# Designing a nanobody against the bacterial ATP synthase epsilon chain

The target is the bacterial ATP synthase epsilon chain: MKFFLEIITPERLAYKDEVDMVTAPTARGIIGVLAHHVPLFTRLLDGEVKITKGSEEFFLAIGGGFMEVTKDRVSILVTRAVHARELNEVEIKKAESRARDALSRGVKGAELVEAQSLLRRTLLEMKVVRRKRLVIH

The starting nanobody is: EVQLVESGGGLVQAGGSLRLSCAASGSISSIRFMGWYRQAPGKQRVVVASINSRGGTFYSNSVKGRFTISRDNAKNTVYLQMNSLKPEDTAVYYCWLYDSSSNFYWGQGTQVTVSS

Co-folded model of the target and the binder:
């Protein structure tokens, strides 16, 4: 049984389709949503969203936001959503190196917050992009 | 076409309060979500608070207990009451709306500046 899923960011509609399951990171843990799930309105953390459609799995790196589950659809509104195939591992490693260099220099104030946020984001994106590397052959 | 007009921003001292308003006008389909994002200098736009069509509310951890979102359905207007303001709350606050036709709309933003 499928349900309608949408993933929305300030910049775009990042995903829209009928799917079998969506897995998302909440403050109480990772939850899976199937068709006919009870109504739910909850905060999402930065993390990995997994979408299951038939035999395929799709992975996105998201920024924080919220998820609304209704009778006939699931809506995920987040600050960012980047599909694994949109990620560039070389650019992620460059951004990670920049963040680590800033932290090692002992930056403070707004620059510290920015470096910590960038590091957290790049580590998540590396996890998501590496999901694709499990597909060999 | 939908337009969102924010008001209520300004300069305030730490510990103070502001109330933001955002009115939606134009050819509005049924509203599914309204809410507020904010963008501090040099940072990404982040969620602040949202409200769904049934009055369910959601807040980021950084504002929970200090900010209150509400809406007036008859006026297609959402409000953000901001209490106990901190310098960290300084940002441009954007109203947003998501309708039943899957259209997403942003306001132009209103500046909130909290001085220490």
């Amino acid at each position: 049984m499928k349900f309608f899923l949408e993933i929305i960011t300030p910049e775009r509609l990042a995903y829209k389709d009928e799917v079998d399951m969506v897995t998302a990171p909440t403050a109480r843990g990772i939850i899976g949503v199937l068709a006919h799930h009870v109504p739910l309105f909850t905060r999402l953390l930065d993390g990995e969203v997994k979408i299951t459609k038939g035999s395929e799995e799709f992975f996105l790196a998201i920024g924080g936001g919220f998820m609304e589950v209704t009778k006939d659809r699931v809506s995920i509104l987040v600050t960012r959503a980047v599909h694994a195939r949109e990620l560039n591992e070389v650019e992620i490693k460059k951004a990670e190196s920049r963040a680590r260099d800033a932290l090692s220099r002992g930056v403070k104030g707004a620059e510290l917050v920015e470096a910590q946020s960038l590091l957290r984001r790049t580590l998540l994106e590396m996890k998501v992009v590496r999901r694709k590397r499990l597909v060999i052959h | 076409e939908v337009q969102l007009v924010e008001s209520g921003g300004g300069l305030v001292q730490a510990g103070g309060s502001l109330r933001l308003s955002c009115a939606a006008s134009g050819s509005i389909s049924s509203i599914r979500f309204m809410g507020w994002y904010r963008q501090a200098p040099g940072k990404q736009r982040v969620v602040v608070a949202s409200i769904n069509s049934r009055g369910g509310t959601f807040y980021s951890n950084s504002v929970k207990g200090r900010f209150t979102i509400s809406r007036d359905n008859a006026k297609n207007t959402v409000y953000l009451q901001m209490n106990s303001l901190k310098p960290e709350d300084t940002a441009v606050y954007y109203c947003w709306l998501y309708d039943s036709s899957s259209n997403f709309y942003w306001g132009q933003g209103t500046q909130v500046t909290v001085s220490s």

Every structure and every effect on binding described here is a computed prediction, not a measurement.

1. Compared with the starting design, F58I is predicted to bind better. In the binder's CDR2 loop, F58 rests against target F41, R43 and F66. Isoleucine keeps those partners and adds target T42, while binder F33 gains contact with target F41. The smaller, branched side chain may fit this largely hydrophobic patch more snugly. F58I becomes the current lead.

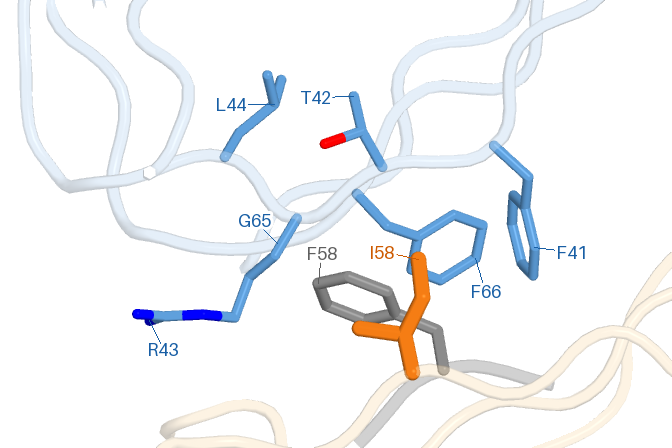
F58I beside target F41, T42, R43 and F66, with the old side chain in gray, the new one in orange and target residues in blue. Here and below, any dashes link polar atoms that lie close in one sampled model; the description keeps to bonds found in a majority of the models.

2. For F33L and T57V together, predicted affinity stays about level. In CDR1, leucine keeps the ring's contacts with target F41, F66, E68 and L77 but loses S75, and nearby polar contacts rearrange. In CDR2, position 57 only grazes target F41 with either side chain. Neither substitution is kept.

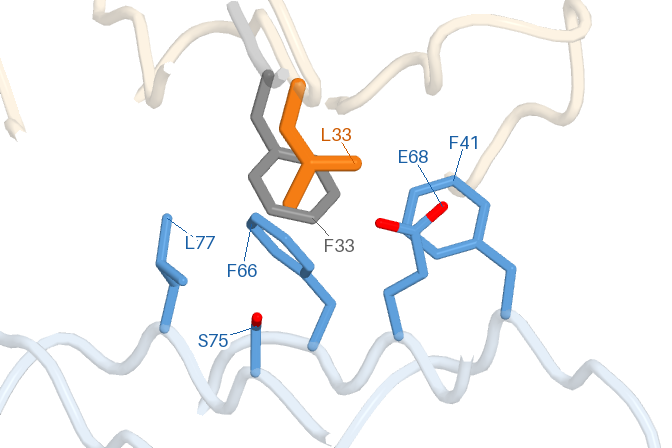
F33L with target F41, F66, E68, S75 and L77.

3. With F104L, the modelled complex seems about as tightly bound as before. F104 in CDR3 lies against target T9 and P10, whereas leucine only brushes these and I8. The ring's packing apparently contributes little, and the current lead stands.

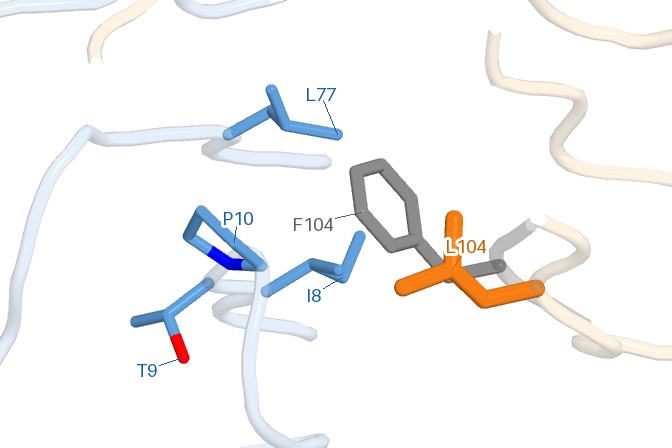
F104L with target I8, T9, P10 and L77.

4. When S50R is introduced, the predicted complex is far weaker. The small CDR2 serine sits against target F66, and a long, charged arginine may have no room there. This variant cannot be placed on the target with confidence, so crowding remains a guess. S50 stays.

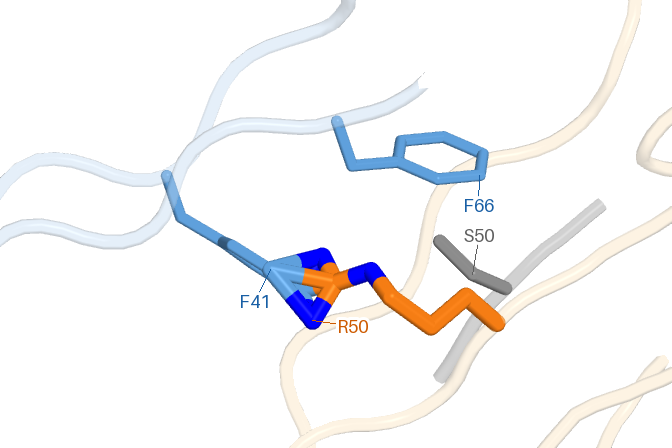
S50R with target F41 and F66.

5. In predicted binding, the T57K variant is essentially unchanged. Lysine, like threonine, hardly reaches target F41, which suggests that this CDR2 position has little say in the interface. The substitution is dropped.

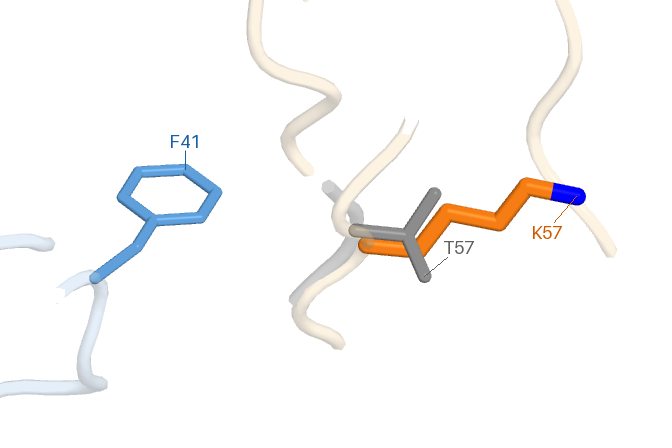
T57K with target F41.

6. Against the current lead, S102K is predicted to be roughly equivalent. The CDR3 serine skims target E6 and K16, and lysine skims F4 and E6. Its positive charge forms no salt bridge with E6, and it is not carried forward.

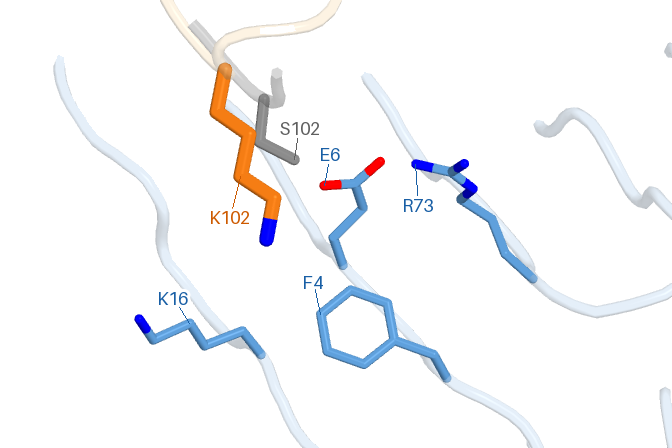
S102K with target F4, E6, K16 and R73.

7. Y59E and S102Q together raise the predicted affinity. In CDR2, Y59 has only a glancing contact with target R43, while E59 makes a backbone hydrogen bond to it. In CDR3, glutamine reaches further than serine, hydrogen bonding to target E6 and K16 and leaning on K16. Binder Q44 also meets target T79, and binder K64 settles against target R43 despite their like charges. Either substitution could be responsible, and both enter the current lead.

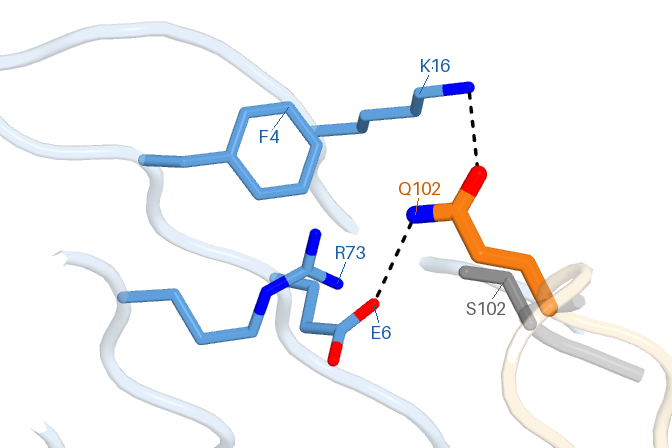
S102Q with target F4, E6, K16 and R73.

8. With S50P, the complex is predicted to hold about as tightly. Proline keeps serine's contact with target F66 and adds F41 and L77, but other contacts come and go, and binder F33 loses target F66. Taken with step 4, this suggests that position 50 tolerates compact side chains. The current lead keeps serine.

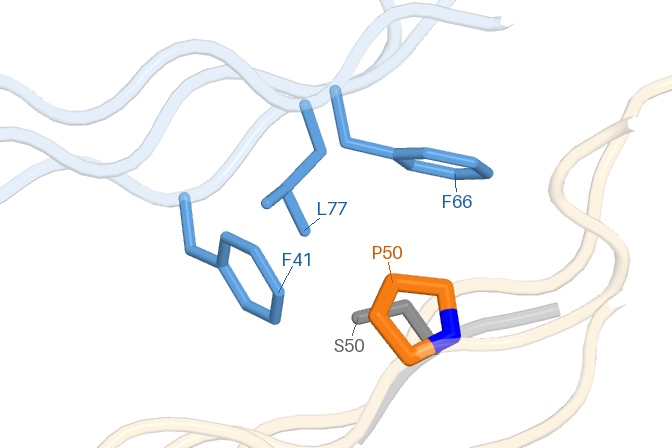
S50P with target F41, F66 and L77.

9. Introducing Y98A makes the predicted complex far weaker. This CDR3 tyrosine hydrogen bonds to target E6 and lies against E6 and I8. Alanine does neither and only grazes target L77, and the contacts that binder Q44 and K64 gained in step 7 disappear. The lost bulk and hydrogen bond are likely causes, and Y98 stays.

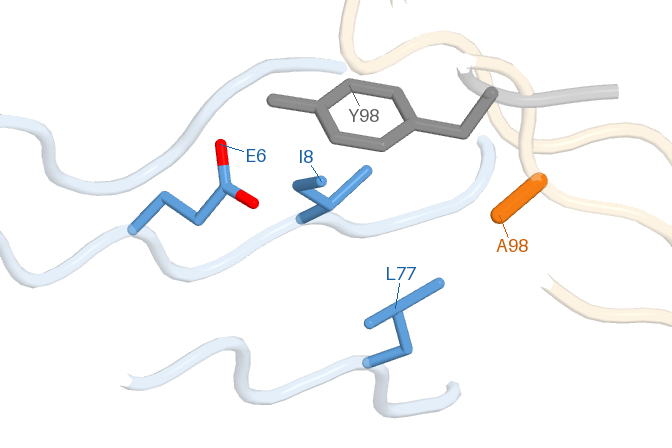
Y98A with target E6, I8 and L77.

10. The G56T variant has impaired predicted binding. Threonine presses against target F41, which the CDR2 glycine scarcely reaches, but binder N61 and K64 lose their hold on target R43, and binder Q44 leaves target T79. Glycine may allow a loop shape that threonine disturbs. The substitution is dropped.

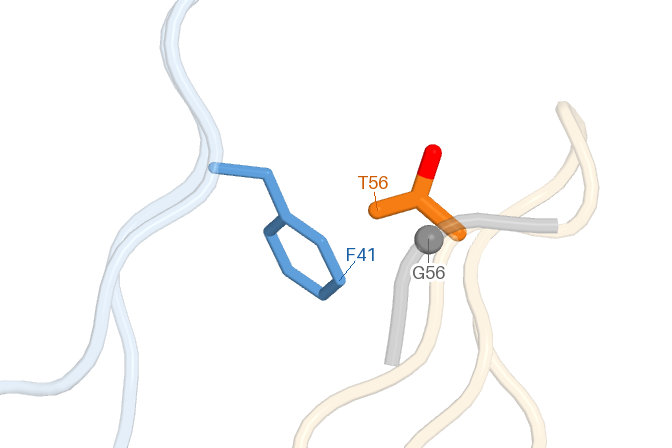
G56T with target F41.

11. Relative to the current lead, N52S with Y98R is predicted to bind far worse. In CDR2, serine still touches target F41 but lacks asparagine's hydrogen bond to target E68. In CDR3, arginine keeps contact with target I8 and replaces tyrosine's hydrogen bond to E6 with a salt bridge. Binder R32, F33 and Q44 also lose contacts. The new salt bridge evidently does not offset the damage, though the blame cannot be assigned to either substitution alone. Neither is kept.

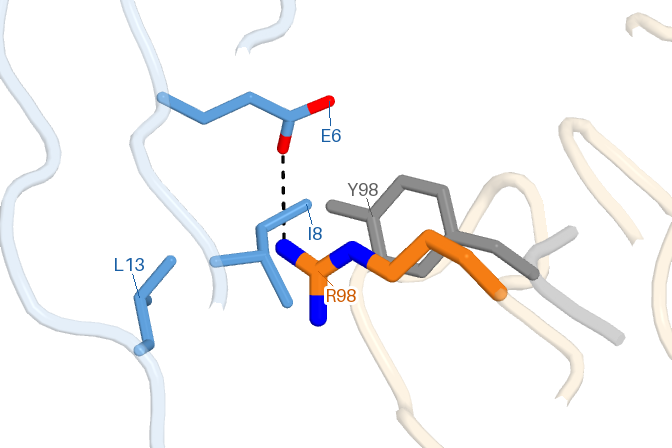
Y98R with target E6, I8 and L13.

12. N52D sends the predicted affinity sharply down. Aspartate is nearly the same shape as asparagine and still meets target F41, but the hydrogen bond to target E68 gives way to two negative charges side by side. Repulsion and the loss of a hydrogen bond donor probably explain the fall. N52 stays.

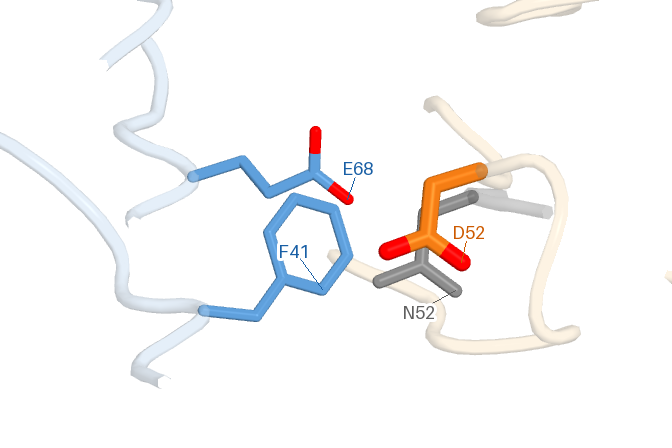
N52D with target F41 and E68.

13. With F33I, the modelled complex seems far more loosely bound. Isoleucine keeps target F41, F66, E68 and L77 but loses S75, and binder Q44 and K64 come away from the target. Leucine had the same partners in step 2 with no net penalty, so losing S75 does not explain the result. Isoleucine's branching near the backbone may fit poorly, although step 2 used an earlier lead and included T57V. F33 stays.

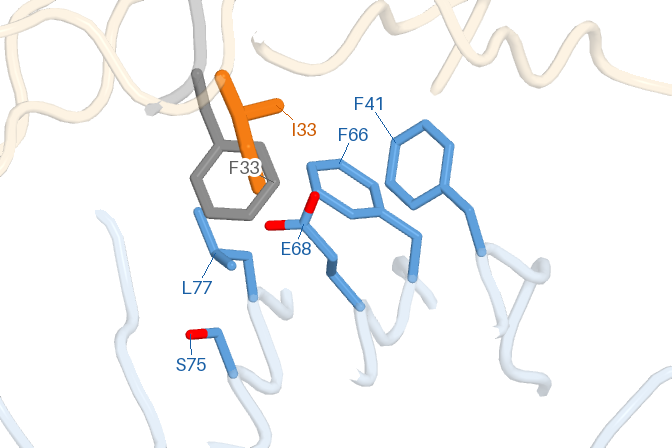
F33I with target F41, F66, E68, S75 and L77.

14. When F104Q is introduced, the predicted complex is tighter. In the current lead, F104 rests on target I8 and L77. Glutamine keeps I8 and adds a hydrogen bond to the backbone of target T9. Among other shifts, binder V47 and S60 meet target F66 as binder F33 leaves it. Since leucine made little difference in step 3, the gain plausibly comes from the hydrogen bond more than from removing the ring. F104Q joins the current lead.

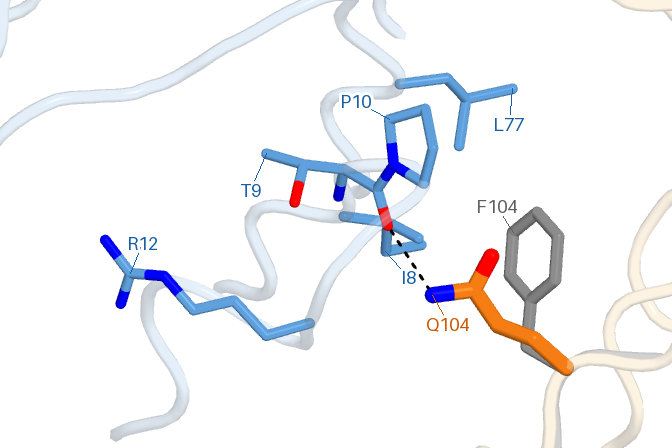
F104Q with target I8, T9, P10, R12 and L77.

15. Predicted binding is impaired in the Y98T variant. Threonine gives up tyrosine's contacts with target E6 and I8 and only brushes L77. Binder F33 and W96 pick up target F66, while binder R32, R45 and E59 lose contacts. Threonine has a hydroxyl too, but seems too short to bring it to E6. Y98 stays.

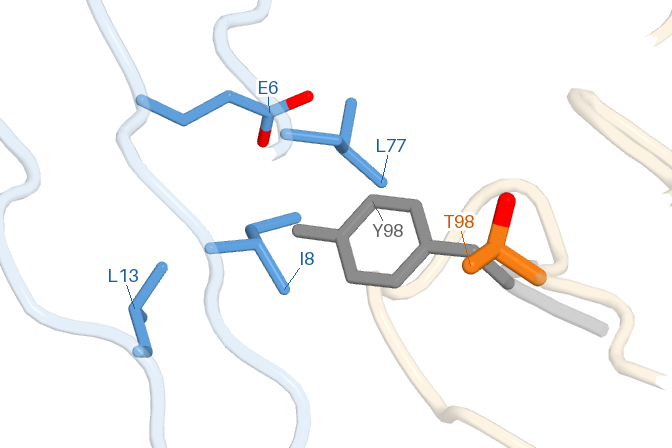
Y98T with target E6, I8, L13 and L77.

The best design carries F58I, Y59E, S102Q and F104Q. Its interface is modelled with confidence, and it is predicted to bind far better than the starting nanobody.

Its sequence is: EVQLVESGGGLVQAGGSLRLSCAASGSISSIRFMGWYRQAPGKQRVVVASINSRGGTIESNSVKGRFTISRDNAKNTVYLQMNSLKPEDTAVYYCWLYDSSQNQYWGQGTQVTVSS

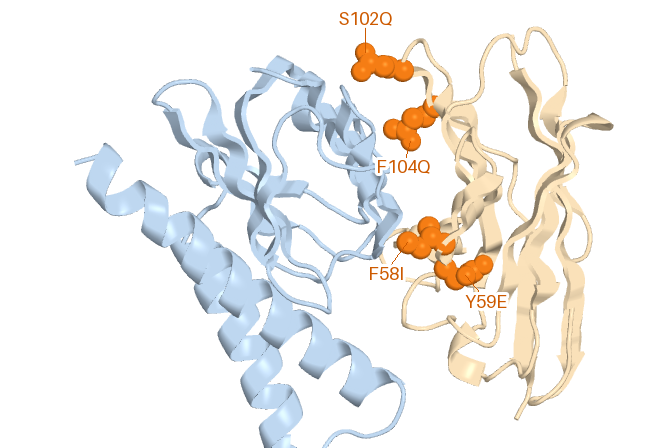
The final complex, with the target in pale blue, the binder in pale orange and the side chains that differ from the start as orange spheres.

Against this target, the predictions favor close hydrophobic packing around target F41, F66 and L77. On the binder, that means isoleucine over phenylalanine at 58, a compact residue at 50, and phenylalanine at 33, where leucine may also serve. Beside that patch, they favor glycine at 56 and asparagine at 52, a neutral hydrogen bond donor for target E68.

Along the target strand bearing E6, I8 and T9, they favor uncharged CDR3 side chains long enough both to pack and to hydrogen bond: tyrosine at 98 and glutamine at 104. Binder Q102, which bonds to target E6, and binder E59, which bonds to target R43, are supported only as a pair. Binder position 57 seems indifferent to the side chains tried.

The choices to avoid on the binder, by these predictions, are arginine at 50, a negative charge at 52, isoleucine at 33, threonine at 56, a short side chain at 98, and the combination of N52S with Y98R.